Student: The target is a protein from almond, Prunus dulcis, annotated as a predicted coiled-coil, and possibly just one domain of it: MAEHKVQNKYHARDLDPSKLPKGRKPKNQQKKVCMMLPMSICCNTCGNYISEGTKFNSRKEDAAGENYFGEQILRFYFKCTKCSVELVMKTDLQNSDYVVEAGARRNFEP

The starting binder is this nanobody: QVQLQESGGGLVQAGGSLRLSCAASEHISGLYRMGWFRQAPGKEREFVAAIRWSDGSTYYADSVKGRFTISRDNAKRTQYLQMSSLKPEDTAVYYCAAALKLPKYRPGLFKIYWGQGTQVTVSS

Co-folded model of the target and the binder:
Amino acid sequence: MAEHKVQNKYHARDLDPSKLPKGRKPKNQQKKVCMMLPMSICCNTCGNYISEGTKFNSRKEDAAGENYFGEQILRFYFKCTKCSVELVMKTDLQNSDYVVEAGARRNFEP
Amino acid sequence: QVQLQESGGGLVQAGGSLRLSCAASEHISGLYRMGWFRQAPGKEREFVAAIRWSDGSTYYADSVKGRFTISRDNAKRTQYLQMSSLKPEDTAVYYCAAALKLPKYRPGLFKIYWGQGTQVTVSS
Repeated sequence: MAEHKVQNKYHARDLDPSKLPKGRKPKNQQKKVCMMLPMSICCNTCGNYISEGTKFNSRKEDAAGENYFGEQILRFYFKCTKCSVELVMKTDLQNSDYVVEAGARRNFEP
Repeated sequence: QVQLQESGGGLVQAGGSLRLSCAASEHISGLYRMGWFRQAPGKEREFVAAIRWSDGSTYYADSVKGRFTISRDNAKRTQYLQMSSLKPEDTAVYYCAAALKLPKYRPGLFKIYWGQGTQVTVSS
């Protein structure tokens, strides 16, 4: 039972580089997007309240392996206006909306 | 307001064929994608097929590949789903779906409109 091969490069890299699952791309491969916050949120790190409509510079990329209705799910990275911690938002195509994926929570009922 | 008019559902024997159609209202602008979802009793709505309006590229769920063909008629703003080799597991309410680009700048989103649904029943 002891012999097994640990393959840290096998989680898609050995098959086809273009099909490797990607958690996040380097910043120079993400596209800059200026956008408005589509809902009010509360930063998990500093408690800062950030209002719907606040303008942000964000970086966007495809959320690898995720789609809906044949369309890629997108992920957006931006920063809290007070503490600069990274916040992550993702398209929720089923509901024609965005969801907060990391760093904050929507400021209404969960 | 987007209005979607579905037709073509019904009862068919296993192995048979059925053609669904769905027309979008003539006042739609920004039509980006049309397609079909289906929902069997007690199950979640699942994707079936889609067609991109600009170039006619098609996308299918694995469970229907090779049996279903989606197509469009741009002039009539109508999409069609040709279903062949039907199986009892294809029994469901089929919903037309249309995705429109939002007028406001909202990166990566579209608005989905749904038809009322049409029943497809495949008997043994």

How does it sit on the target?

Tutor: Every structure and binding outcome here is computed, not measured. Numbering runs sequentially along each chain, without an antibody scheme.

The target's Phe69, on a loop, lies among the binder's Arg33, Phe37, Phe47, Ala50, Ala97, Ala99, Phe110 and Ile112. Nearby, target Glu71 forms a hydrogen bond with Tyr32 and a salt bridge with Arg33, both in the binder's CDR1. In CDR3, Pro107 and Leu109 rest against the target's strands.

Student: Taking that as the working design, does G108A+L109Q improve binding?

Tutor: No, predicted binding declines. In CDR3, Ala108 gains contact with target Leu74. Gln109 hydrogen-bonds to the backbone of target Ser96 but gives up leucine's contacts with target Thr91 and Asp97. That lost packing may outweigh the gains, though the changes aren't separated.

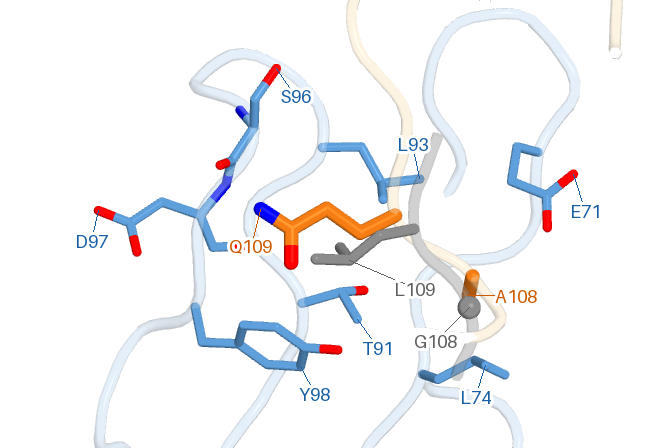
G108A+L109Q near target Leu74, Thr91, Ser96 and Tyr98, with old side chains gray, new ones orange and target residues blue. The close-ups each come from a single predicted structure, whose polar contacts are dashed; the text goes by what most predictions agree on, which may be fewer bonds.

Student: If S57I+R106Y were built, would it beat the working design?

Tutor: Most likely, yes, so it becomes the working design. Binder Arg106 only grazes target Pro38 and Tyr98, whereas tyrosine lies against target Met36 and Pro38, nonpolar partners that suit a ring. Binder Tyr105 also gains a backbone hydrogen bond with Met36. Position 57 in CDR2 has no lasting contact either way, so the visible gains are in CDR3, but the result belongs to the pair.

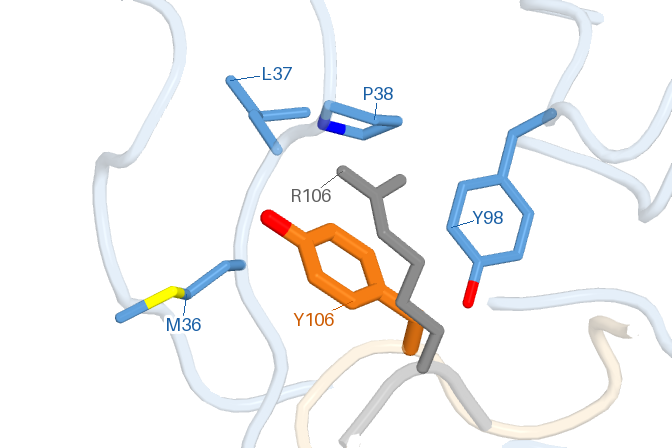
R106Y beside target Met36, Leu37, Pro38 and Tyr98.

Student: Is binding lower or higher after R33M?

Tutor: Lower, by prediction. Methionine still touches target Phe69, but loses arginine's salt bridge to target Glu71 and its hydrogen bonds to the target backbone at Phe69 and Gly70. Packing alone apparently cannot replace those polar links.

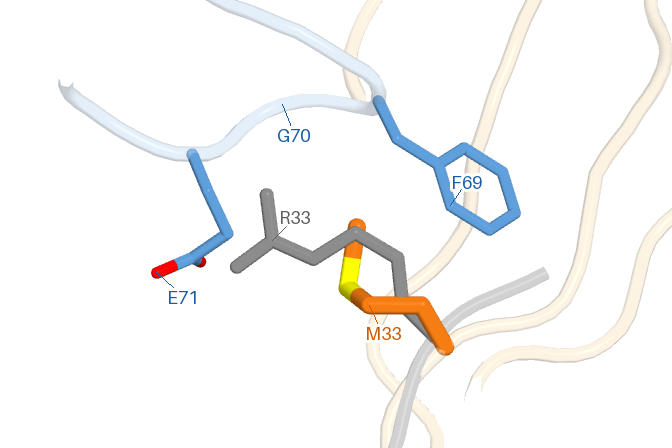
R33M beside target Phe69, Gly70 and Glu71.

Student: Does A97F enhance binding?

Tutor: No, it reduces modelled binding. Binder Ala97 sits against target Phe69, which the much larger phenylalanine hardly reaches. Binder Phe110 and Ile112 also lose contact with target Phe69 and Tyr68, respectively, suggesting that the bulk disturbs the pocket.

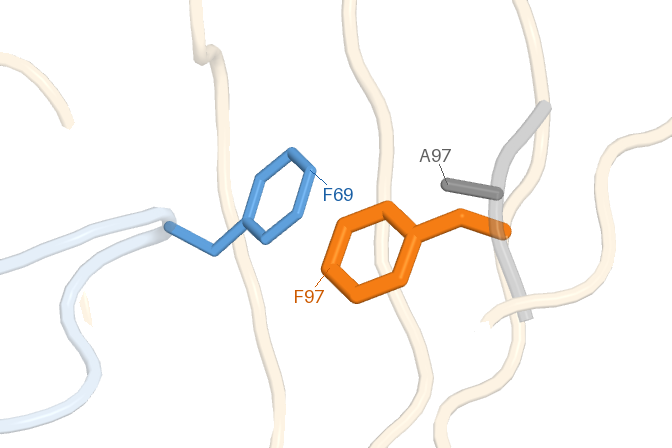
A97F beside target Phe69.

Student: Compared with the working design, does I112L bind better?

Tutor: Yes, predicted binding improves, and the change is kept. Both isomers contact target Tyr68 and Phe69, but with leucine this CDR3 position adds a backbone hydrogen bond to target Ser96. Moving the side chain's branch outward may let the main chain settle better.

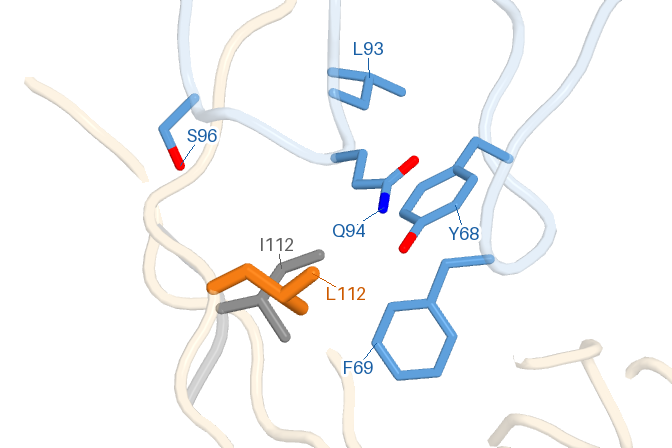
I112L among target Tyr68, Phe69, Gln94 and Ser96.

Student: Would G35R+A99G+G108E+K111R outdo the working design?

Tutor: Probably not; it is expected to fall far short. No reliable bound arrangement emerges, so the new contacts are unknown. Beforehand, binder Ala99 rests on target Phe69, while the other three only brush the target. Large charged residues may not fit where the glycines sit, but no single change can be blamed.

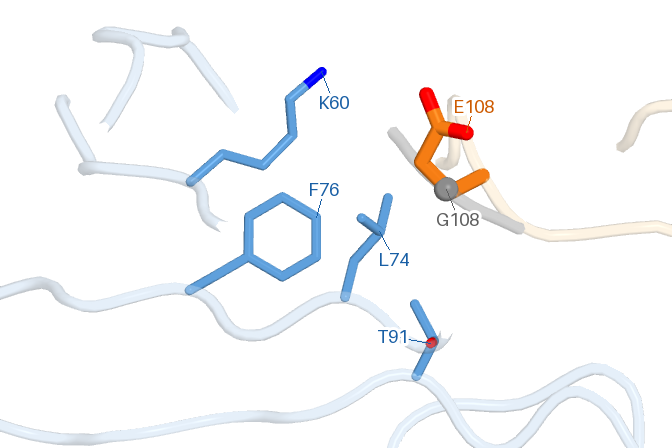
G108E near target Lys60, Leu74, Phe76 and Thr91.

Student: Does binding go down or up with R33K+Y59R+A97I+Y106K?

Tutor: Down, in the prediction. The binder's Lys33, Arg59 and Ile97 keep their predecessors' contacts with the target loop. Its Lys106 trades packing against target Met36 and Pro38 for a backbone hydrogen bond to target Tyr98. That trade is a plausible cost, though it isn't isolated.

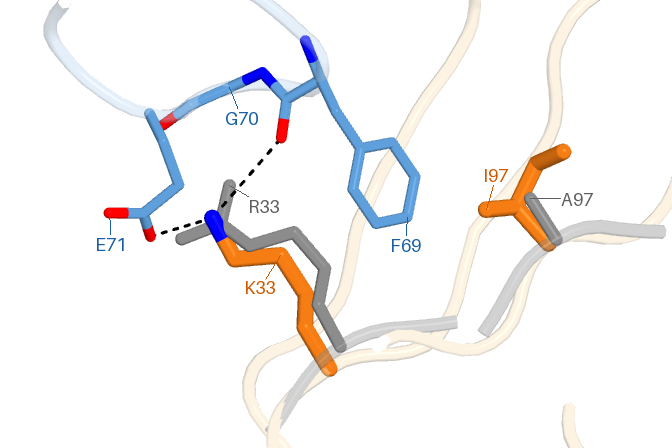
R33K+A97I beside target Phe69, Gly70 and Glu71.

Student: Does Y105G+L112P strengthen binding?

Tutor: No, it sharply reduces computed binding. Binder Gly105 keeps the backbone bond to target Met36 but loses tyrosine's packing against target Cys34, Met35, Met36 and Lys55. Binder Pro112 loses contact with target Tyr68 and Phe69, along with the bond to target Ser96, perhaps because proline has no backbone NH.

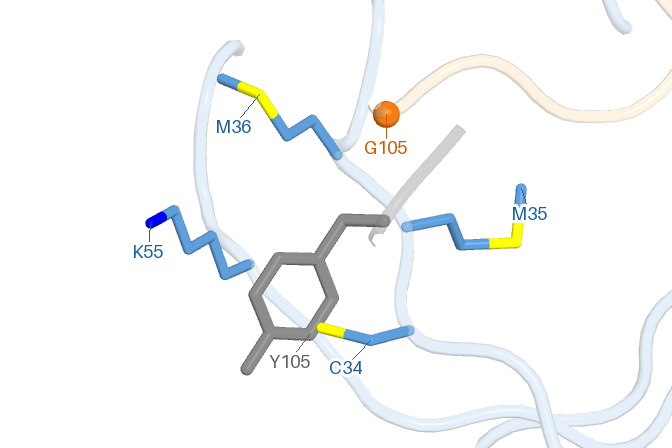
Y105G near target Cys34, Met35, Met36 and Lys55.

Student: Is A99L+K104S+L109I+K111N an improvement on the working design?

Tutor: Yes, predicted binding improves, and all four CDR3 changes carry forward. Leu99 still meets target Phe69, and Ile109 still covers target Thr91, Ser96, Asp97 and Tyr98. Binder positions 104 and 111 each shed a positive charge and still make little or no contact. A few contacts elsewhere disappear, so the contacts don't explain the gain.

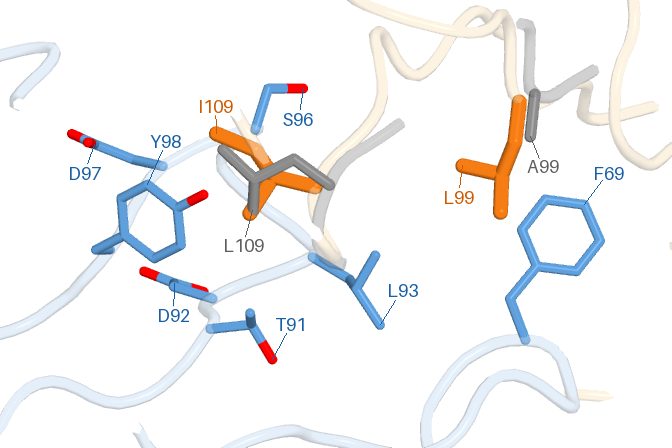
A99L+L109I with target Phe69, Thr91, Ser96, Asp97 and Tyr98.

Student: Would a candidate with F110L beat the working design?

Tutor: Probably not; it is predicted to fall well short. Leucine keeps this CDR3 position's contacts with target Glu71 and Leu93 and its backbone bond to target Ser96, and neighbours even gain contacts. None of that accounts for the drop; the ring's size or flatness may matter.

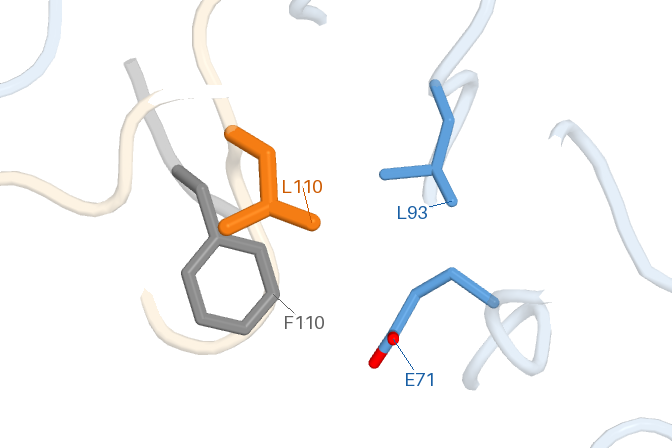
F110L beside target Glu71 and Leu93.

Student: Is binding weaker or stronger after P107M+F110I?

Tutor: Much weaker, by prediction, with no dependable placement on the target. In the working design, Pro107 nestles against target Met35 and Phe76 and makes a backbone bond to target Tyr98. Losing proline's rigidity along with the ring at binder position 110 may unsettle CDR3.

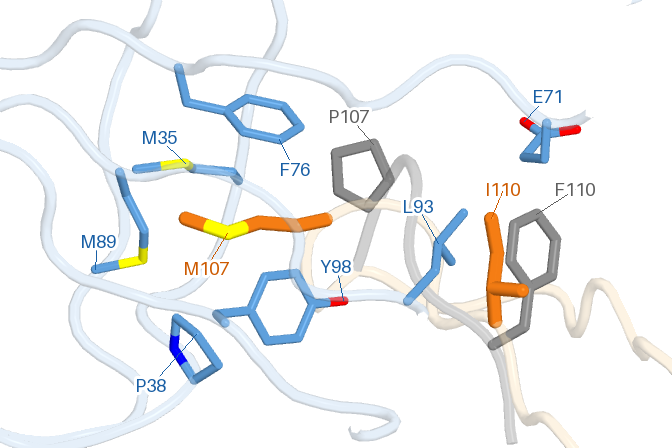
P107M+F110I among target Met35, Glu71, Phe76, Leu93 and Tyr98.

Student: Does Y32L+R33L enhance binding?

Tutor: No, it greatly reduces predicted binding, and the bound position is uncertain. The original CDR1 pair holds target Glu71 through a hydrogen bond and a salt bridge. Leucine side chains can supply neither, which probably contributes.

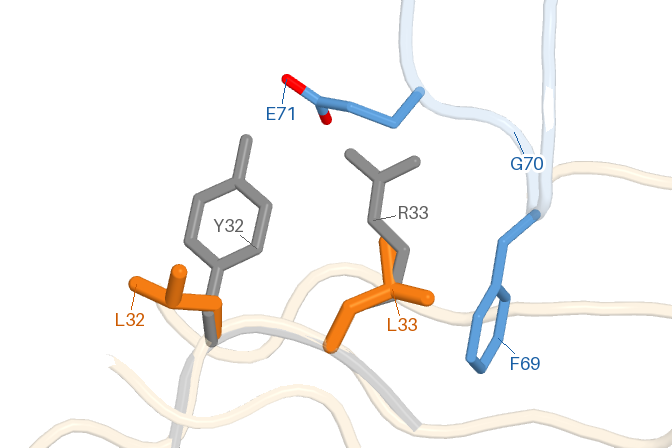
Y32L+R33L laid onto the working design's pose, beside target Phe69, Gly70 and Glu71.

Student: Against the working design, does R33K+Y106V+I109P+L112E improve binding?

Tutor: No, modelled binding declines steeply, leaving no trustworthy complex. All four binder positions normally touch the target. Proline may distort CDR3, and glutamate puts a charge where leucine meets target Phe69, but their shares are unknown.

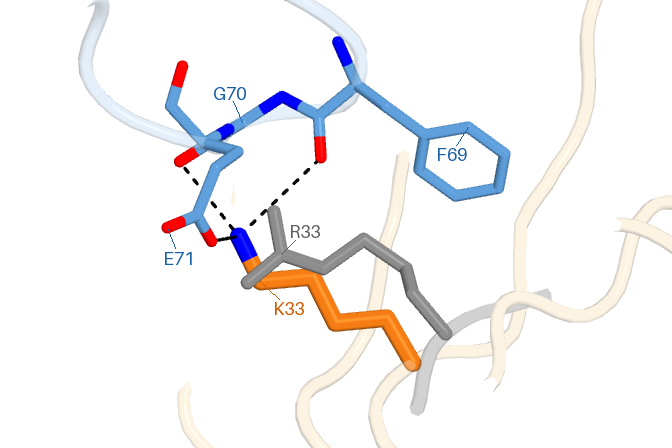
R33K near target Phe69, Gly70 and Glu71.

Student: If Y106T were made, would it come out ahead?

Tutor: Probably not; it is expected to bind less well. Threonine loses the ring's contacts with target Met36 and Pro38 and only skims target Tyr98. Binder Tyr105 also loses its packing and backbone bond with Met36, so Tyr106 seems to steady its neighbour.

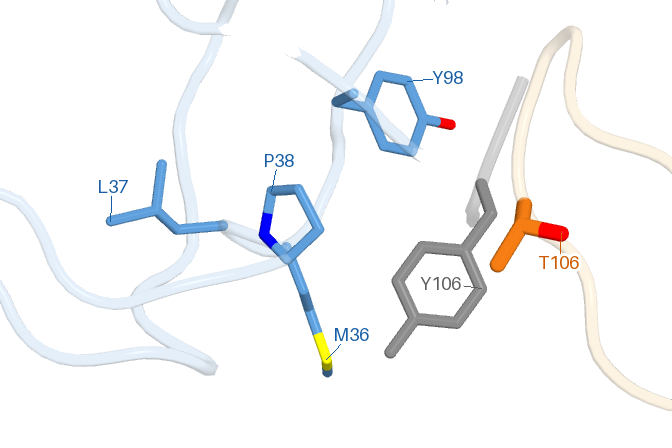
Y106T beside target Met36, Leu37, Pro38 and Tyr98.

Student: Is binding lower or higher with F110D+L112K?

Tutor: Far lower, as computed, and the candidate has no convincing docked position. Charges replace two hydrophobic CDR3 side chains whose partners include target Leu93 and Phe69. Burying charge there is probably costly.

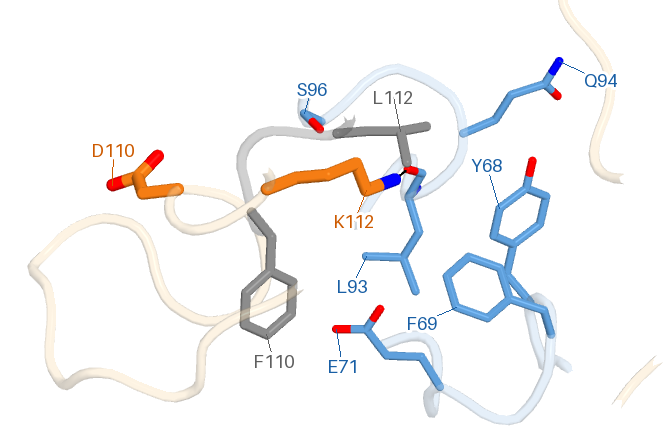
F110D+L112K among target Phe69, Glu71, Leu93, Gln94 and Ser96.

Student: Does K101A enhance binding?

Tutor: No, predicted binding is essentially unaltered, so Lys101 stays. Neither side chain at this CDR3 position makes lasting contact with the target, which fits the result.

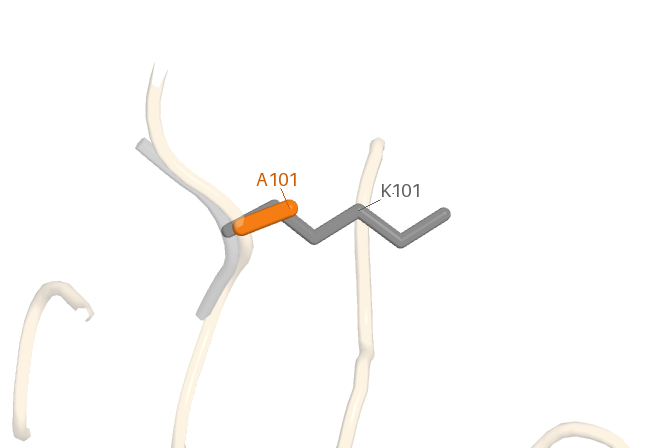
K101A, with no target residue near enough to draw.

Student: Does Y59F+A97V+L99R+Y105A improve on the working design?

Tutor: No, predicted binding declines heavily, with no reliable complex to inspect. Beforehand, binder Tyr59 touches target Gly70, binder Ala97 and Leu99 touch target Phe69, and binder Tyr105 lies on target Met36. Arginine in the nonpolar pocket and the missing ring at 105 are both plausible causes.

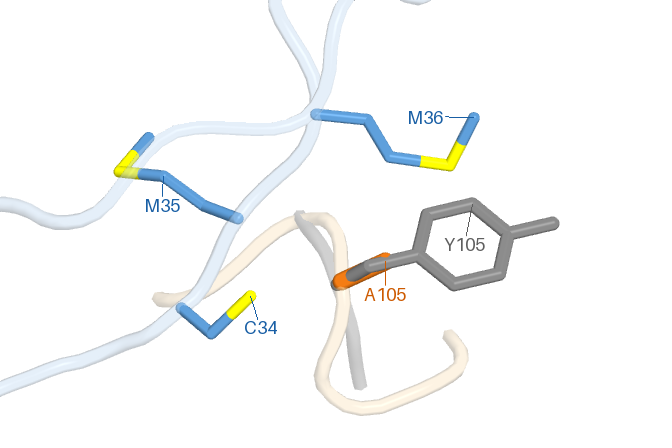
Y105A beside target Cys34, Met35 and Met36.

Student: Which design is best overall?

Tutor: The one carrying S57I+A99L+K104S+R106Y+L109I+K111N+I112L. It is predicted to bind far better than the start, with a confidently modelled interface.

Its sequence is: QVQLQESGGGLVQAGGSLRLSCAASEHISGLYRMGWFRQAPGKEREFVAAIRWSDGITYYADSVKGRFTISRDNAKRTQYLQMSSLKPEDTAVYYCAALLKLPSYYPGIFNLYWGQGTQVTVSS

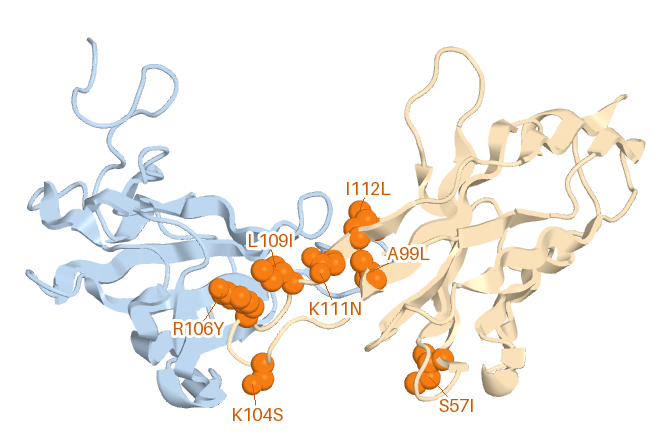
The final complex, with the target pale blue, the binder pale orange and side chains that differ from the start as orange spheres.

Student: What does this target want from a binder?

Tutor: The predictions favor a nonpolar pocket around target Phe69, built from binder Phe37, Phe47, Ala50, Ala97, Leu99 and Leu112. At its edge, they favor a hydrogen-bonding side chain and a positive one, binder Tyr32 and Arg33, facing target Glu71.

Along the target's strands, they favor aromatic residues at binder positions 105 and 106, proline at 107 and a branched hydrophobic residue at 109. Binder position 110 does best with phenylalanine; even leucine is a large predicted loss.

They disfavor a bulky ring at binder position 97, methionine in place of Arg33, and threonine in place of Tyr106. Charges at the nonpolar contacts and prolines at 109 or 112 also look best avoided, though that evidence comes only from combined changes.